Interviewer: This site on the SiaC family regulatory phosphoprotein domain-containing protein from Microscilla mixes aromatic rings with acidic side chains. How does a binder cover the greasy parts while satisfying the charges? We have a 78-residue minibinder to work from.

Target: MWMKYYTKQQIVMQNRFFMQEGEHTPCIDFNLETMTFRIEGSSFVEFPSVIYSKAINWLEAFLKSPPISSLQLTLKLSYFNTKFRYVLFDIFTVLSQKQVKAIINWYITPDITDSKEDGEFFHECFPELEFHFIESHATR

Starting binder: MSEEEKKEILREAAELALELLEIAEKYGYSYRKVAAAVFRAFRAVVNDRELNREFAFIAYELLQELKREERRRRRRRR

Computed backbone of the complex, before any changes:
Amino acid sequence: MWMKYYTKQQIVMQNRFFMQEGEHTPCIDFNLETMTFRIEGSSFVEFPSVIYSKAINWLEAFLKSPPISSLQLTLKLSYFNTKFRYVLFDIFTVLSQKQVKAIINWYITPDITDSKEDGEFFHECFPELEFHFIESHATR
Amino acid sequence: MSEEEKKEILREAAELALELLEIAEKYGYSYRKVAAAVFRAFRAVVNDRELNREFAFIAYELLQELKREERRRRRRRR
């Protein structure tokens, strides 16, 4: 499934999955060359499987024969709806299958009351994943 | 597994999760820790990615409902 796709919002290659931030979707950049794995921004689409399945499929394919022994996933989420929790669950499920040592850098968003509690719930669901909780300063 | 069997497993697991969360309320245990523990127990015996994802959502929604009920009770006590 390593095909090269170029769209207005996406790049899909063997060593990179990139989705540009949109009005209702975050930036996703899983990039082996820079060793950068990140999801940053907001997600409030109602039917996330249509949009995020490519990112999850890329990650699954990547982890079948990973060229690295560990990876850090940075999650810098401002706002996300309940449906995006399914996407995060799927990502953590894929990472928990122990093909790599996965470290989750969960950024706590000061404007989101439950941001830390959401991350703590995911960590307790996936105790095999190493979580680092990072506080982001509010601009004021 | 059929879709009907999946729905039944999820329903039965959700009923058990609610019972355990009611015990957590009675004895003052953390709802979050209990909900996550119930999910981990489910995943340990159910080796099906779709079912595990669906149950995690159910456990999360039960947690959020109990947090909303706790907030309503605090307001009424004031």
């Amino acid at each position: 499934m390593w095909m090269k796709y170029y769209t207005k919002q996406q790049i899909v290659m063997q060593n990179r999955f990139f989705m540009q931030e949109g009005e209702h979707t975050p930036c996703i950049d899983f990039n082996l060359e820079t060793m950068t794995f990140r999801i940053e921004g907001s997600s409030f689409v109602e039917f996330p499987s249509v949009i995020y399945s490519k990112a999850i499929n890329w990650l699954e394919a990547f982890l079948k024969s990973p060229p690295i022994s560990s990876l850090q996933l940075t999650l810098k989420l401002s706002y996300f709806n309940t449906k995006f929790r399914y996407v995060l669950f799927d990502i953590f499920t894929v990472l928990s299958q122990k093909q790599v040592k996965a470290i989750i850098n969960w950024y706590i968003t000061p404007d989101i009351t439950d941001s830390k509690e959401d991350g703590e719930f995911f960590h307790e669901c996936f105790p095999e994943l190493e979580f680092h909780f990072i506080e982001s300063h509010a601009t004021r | 597994m059929s879709e009907e069997e999946k729905k039944e497993i999820l329903r039965e697991a959700a009923e058990l999760a609610l019972e355990l969360l009611e015990i957590a309320e009675k004895y003052g245990y953390s709802y979050r820790k209990v909900a996550a523990a119930v999910f981990r127990a489910f995943r340990a015996v159910v080796n099906d990615r779709e079912l595990n994802r669906e149950f995690a959502f159910i456990a999360y929604e039960l947690l959020q409902e109990l947090k909303r009920e706790e907030r309503r009770r605090r307001r009424r006590r004031r």

Designer: Its second and third helices set hydrophobic side chains against the target's Y86, F89, F121 and F126, with basic ones reaching for the acids nearby. Every structure and binding outcome here is predicted, not measured.

Interviewer: Take F39->Y/R53->F in the binder. F39 lies against the target's F89, C125 and F126, while R53 rests on Y86 and F89 and pairs with D90. Stronger candidate or weaker?

Designer: Weaker, by prediction. Y39 keeps the same neighbours, but F53 touches only D90, without a salt bridge. Lost packing at 53 may matter, though the new hydroxyl at 39 could also cost something.

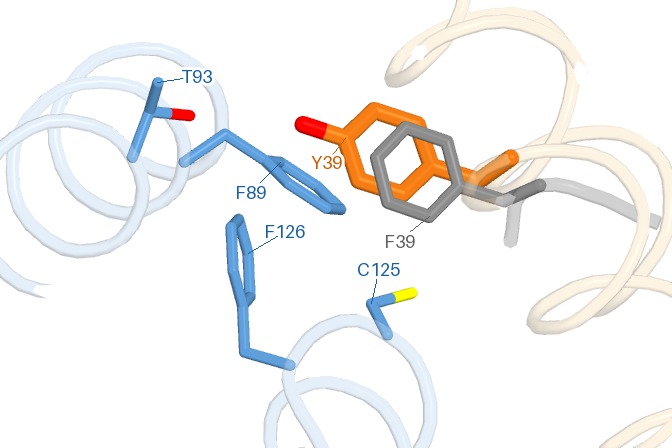
F39->Y near the target's F89, C125 and F126, with the old side chain gray, the new one orange and target residues blue. Each close-up shows one of several predicted models, with close polar atoms joined by dashes; a bond that most other predictions lack is treated as absent in the text.

Interviewer: In R43->Q/K67->R, R43 hydrogen-bonds to the target's C125 backbone, leans on F126 and pairs with E128. K67 pairs with E117. Does the binder hold on any differently?

Designer: Yes, it is predicted to lose hold. R67 keeps its salt bridge, but Q43 finds no lasting partner. Glutamine, shorter and neutral, probably cannot do arginine's several jobs there.

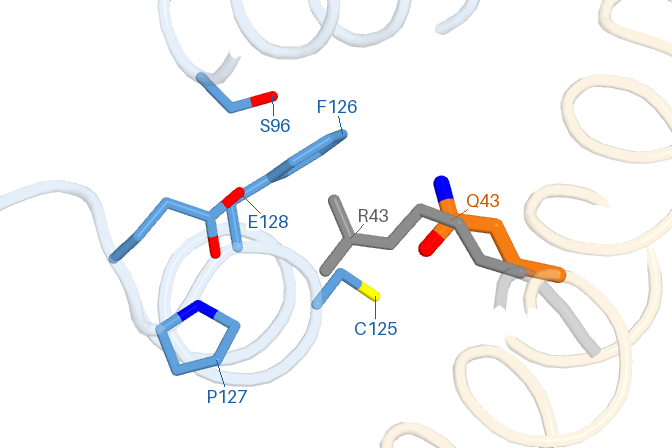
R43->Q beside the target's C125, F126 and E128.

Interviewer: What about E54->R/Y60->E? E54 grazes the target's Y86. The binder's Y60 lies against R85 and F121 and hydrogen-bonds to R85 and D118. Better affinity?

Designer: No, poorer predicted affinity. R54 has no stable contact. The new glutamate pairs with R85 but leaves F121 and D118, and the binder's K67 loses E117. One new salt bridge seems a poor trade for what tyrosine supplies.

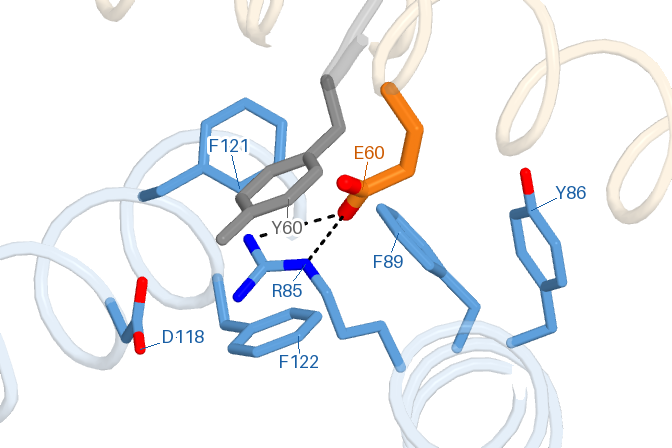
Y60->E among the target's R85, D118 and F121.

Interviewer: Consider A36->N/R53->W. A36 nestles against the target's F121, E124 and C125, and R53 spans Y86, F89 and D90. Stronger or weaker?

Designer: Much weaker, it seems, with no reliable predicted arrangement of the complex. Asparagine may crowd alanine's niche, or tryptophan may be too bulky, but I cannot separate them.

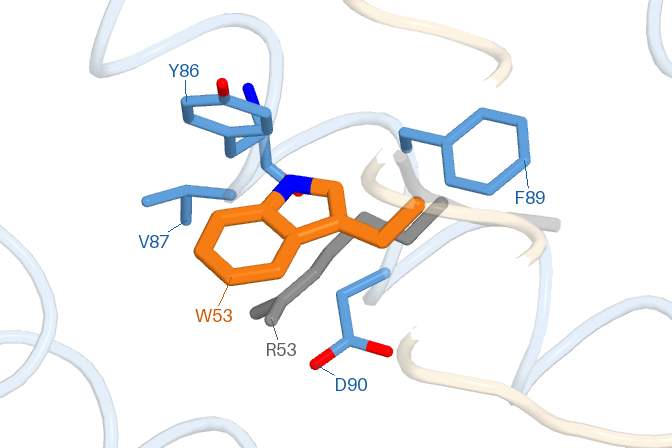
R53->W near the target's Y86, F89 and D90.

Interviewer: With F39->M/R43->K, both original residues touch the target's C125 and F126, and R43 also pairs with E128. Does the grip change?

Designer: Yes, the modelled grip loosens. M39 keeps F89 and C125, and K43 keeps the backbone hydrogen bond, but neither reaches F126, and the E128 pairing goes. Flat phenyl and guanidinium groups may cover this patch better than slender chains.

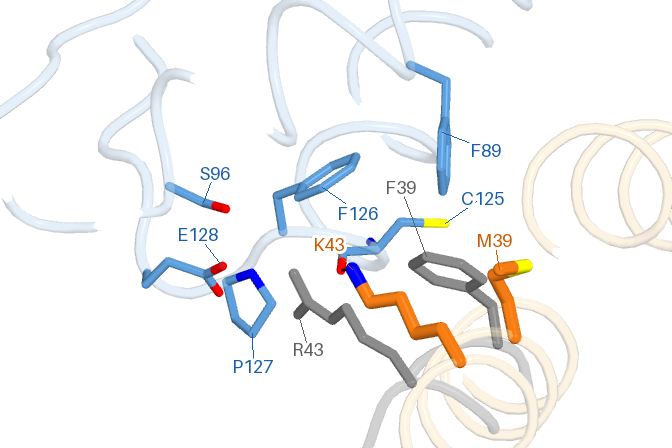
R43->K/F39->M around the target's F89, C125, F126 and E128.

Interviewer: Now R32->L/R40->E. R32 rests on the target's F121 and pairs with E120 and E124. R40 hydrogen-bonds to the E124 backbone and touches C125 and P127. Does affinity improve?

Designer: No, predicted affinity is far poorer, and the binder has no dependable placement. Removing both positive charges and adding a negative one beside an acidic stretch plausibly turns attraction into repulsion.

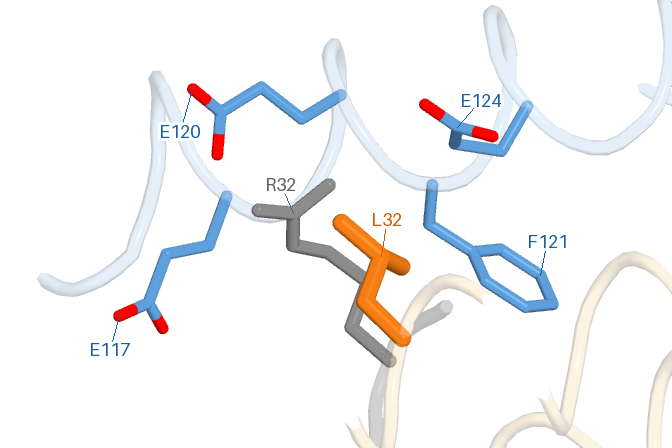
R32->L beside the target's E120, F121 and E124.

Interviewer: Then Y31->F/R53->K. Y31 has no lasting contact with the target, and R53 still meets Y86, F89 and D90. What kind of candidate results?

Designer: A much stronger one in the prediction, and it becomes the working design. F31 makes no steady contact either. K53 keeps Y86 and the D90 salt bridge but leaves F89. The contacts do not explain the gain, and neither substitution can claim it alone.

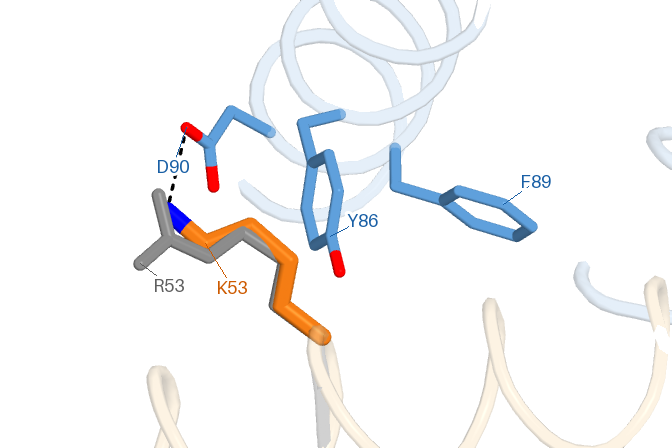
R53->K near the target's Y86, F89 and D90.

Interviewer: On that design, take R32->T/R49->M. R32 pairs with the target's E120 and E124, and R49 now pairs with its E60 and D90. Any difference in hold?

Designer: Yes, a large predicted loss. T32 touches only F121, and M49 only T93. The binder's K33 picks up E124, but its F39 and R43 leave F126, and its E54 loses a hydrogen bond to Y86. Those arginines probably anchor separate acidic patches.

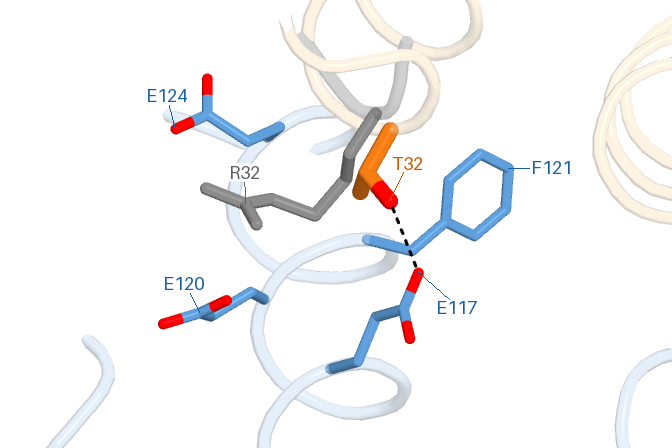
R32->T facing the target's E120, F121 and E124.

Interviewer: How about K53->I/L63->M? K53 lies against the target's Y86 and pairs with D90, while L63 touches F121. Better affinity than the working design?

Designer: Yes, better computed affinity, so both substitutions carry forward. I53 rests on Y86 and D90 without a salt bridge, M63 stays on F121, and the binder's A35 now meets that ring too. Improved hydrophobic fit may outweigh the lost charge pair.

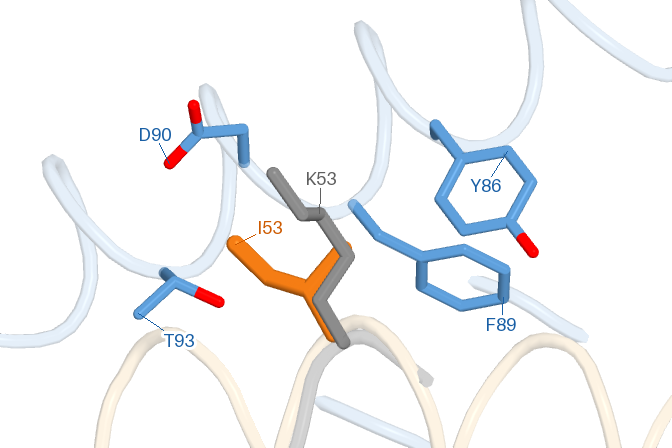
K53->I beside the target's Y86, F89 and D90.

Interviewer: In A35->N/Y60->W, both original residues touch the target's F121, and Y60 also leans on R85 and hydrogen-bonds to it. Stronger or weaker?

Designer: Far weaker, it appears, as the prediction settles on no trustworthy complex. Both replacements are larger, so crowding around F121 is a reasonable guess.

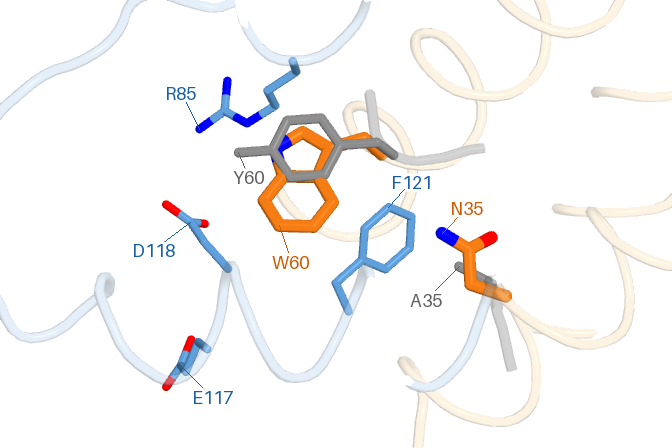
Y60->W/A35->N around the target's R85, D118 and F121.

Interviewer: Next is K33->P/E54->D. K33 only brushes the target's E124, and E54 only brushes Y86. Does the binder hold differently?

Designer: Yes, the predicted hold is much worse. Those light contacts persist, though the binder's A35 leaves F121. Proline lacks the backbone hydrogen a helix needs and could distort the second helix. Aspartate also favors helices less than glutamate does.

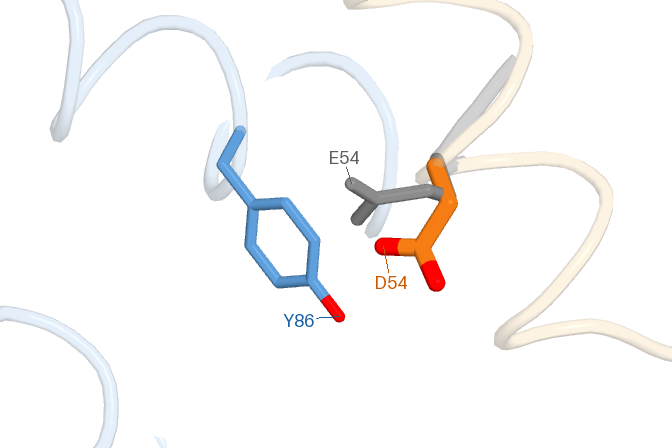
E54->D beside the target's Y86.

Interviewer: Suppose we take I53->K/E54->D. I53 rests on the target's Y86 and D90, with E54 at the edge of Y86. Does affinity rise?

Designer: No, predicted affinity falls. K53 restores the D90 salt bridge and R49 gains T93, but A35 leaves F121 and the binder's E50 sits near the like-charged D90. This fits a preference for isoleucine, although D54 confounds it. The drop is milder than in the previous step, suggesting proline does harm there.

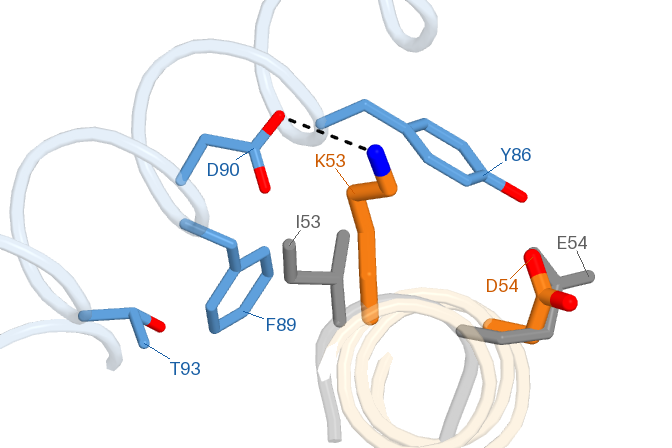
I53->K/E54->D near the target's Y86 and D90.

Interviewer: Take R49->L/Q64->K. R49 pairs with the target's E60 and D90, while Q64 has no regular partner. Which way does this candidate go?

Designer: It is predicted to be much weaker. L49 touches only T93, and new salt bridges from K64 to the target's D114 and from K33 to E124 do not compensate. As with methionine earlier, a neutral chain at 49 leaves those acids without their arginine, the likely cost.

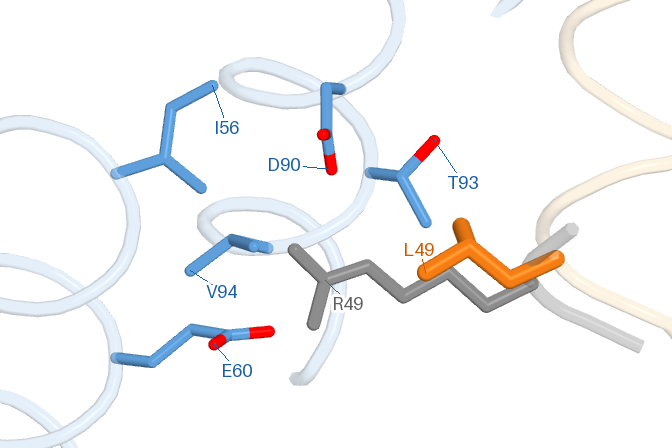
R49->L near the target's E60, D90 and T93.

Interviewer: With I53->D/A56->M, I53 contacts the target's Y86 and D90, and the binder's A56 sits on F89. Does the hold change?

Designer: Yes, it weakens greatly in the model. D53 touches Y86 and F89 but brings negative charge close to D90. M56 reaches R85, Y86, F89 and F121, yet A35 loses F121, F39 loses F126 and R49 loses D90. Repulsion, wedging by methionine, or both may displace the binder.

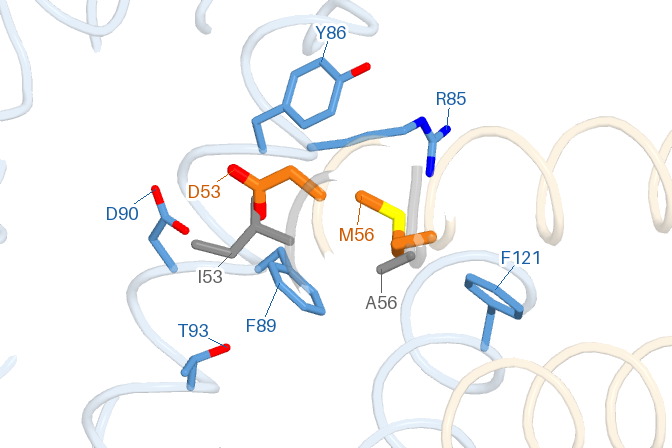
I53->D/A56->M among the target's Y86, F89, D90 and F121.

Interviewer: And A35->Y/A36->E? Both alanines touch the target's F121, and A36 also meets E124 and C125. Better affinity?

Designer: No, far poorer expected affinity, with no credible docked structure. There is probably little room here, and glutamate would also face the negative E124.

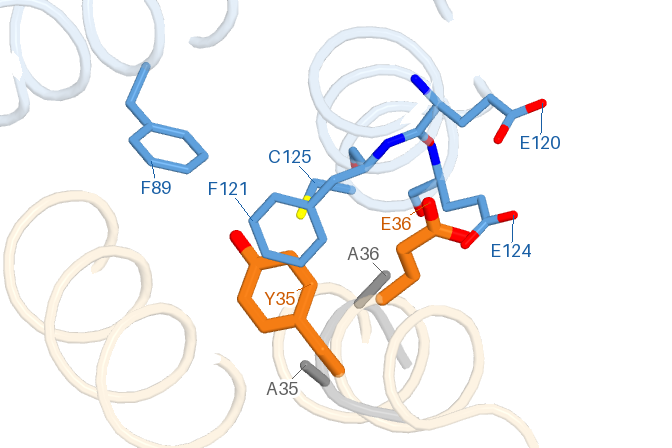
A36->E/A35->Y laid onto the working design's pose, near the target's F121, E124 and C125.

Interviewer: Consider R40->F/Y60->F. R40 hydrogen-bonds to the target's E124 backbone and touches C125 and P127. Y60 hydrogen-bonds to R85 and rests on F121. Stronger or weaker?

Designer: Much weaker, going by the prediction, which cannot place the binder with confidence. Phenylalanine's side chain can make neither hydrogen bond, so either loss might be responsible.

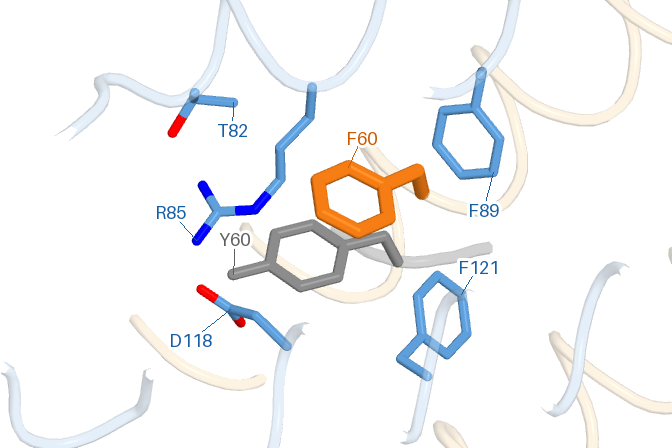
Y60->F near the target's R85, D118 and F121.

Interviewer: In A36->V/I53->A, A36 fits against the target's F121, E124 and C125, and I53 against Y86 and D90. Any change in grip?

Designer: Yes, the computed grip is far worse. Both replacements keep their neighbours, and R43 gains a hydrogen bond to the target's S96. However, R32 stops lying against E124, R40 loses its bond to that backbone, and A35 leaves F121. Valine may push the helix outward, while alanine offers Y86 less surface.

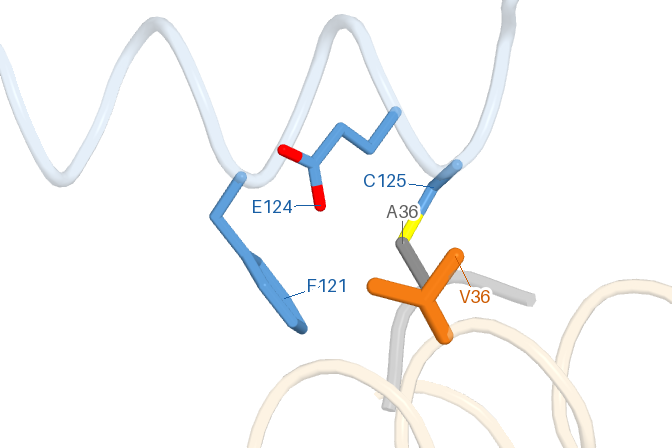
A36->V against the target's F121, E124 and C125.

Interviewer: Which design comes out best overall?

Designer: The one carrying Y31->F/R53->I/L63->M. It is predicted to bind far better than the start, with a confidently modelled interface.

Final binder: MSEEEKKEILREAAELALELLEIAEKYGYSFRKVAAAVFRAFRAVVNDRELNIEFAFIAYELMQELKREERRRRRRRR

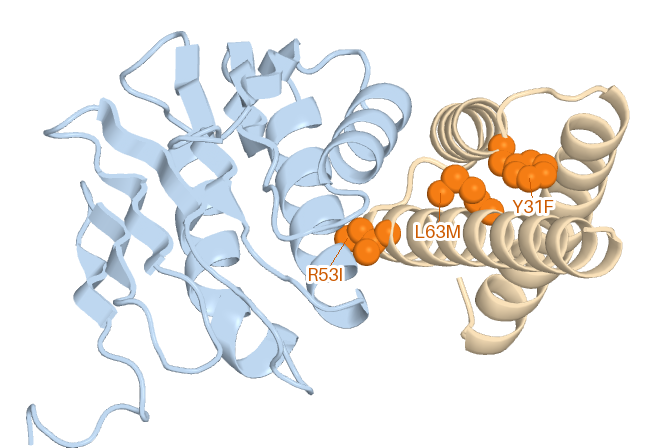
The final complex, with the target pale blue, the binder pale orange and side chains that differ from the start as orange spheres.

Interviewer: So what does this target want from a binder?

Designer: The predictions favor a close hydrophobic fit bordered by positive charge, though paired substitutions make each preference an inference. On the binder, arginine suits 32 for the target's E120 and E124, 43 for E128 and the C125 backbone, 49 for E60 and D90, and 40 for the E124 backbone. K67 supplies a partner for E117.

Between those charges, they favor F39 against the target's C125 and F126, I53 and the unvaried F57 against Y86, and M63 against F121. Y60 offers both a ring for packing and a hydrogen bond to R85. Alanines at 35, 36 and 56 seem to let the helices sit close, while F31 comes along without a clear interface role.

They disfavor enlarging those alanines, replacing the anchoring arginines, putting acids beside the target's acids, placing a large ring at 53, and introducing proline into the second helix. A new salt bridge elsewhere is not predicted to make up for disturbing that fit.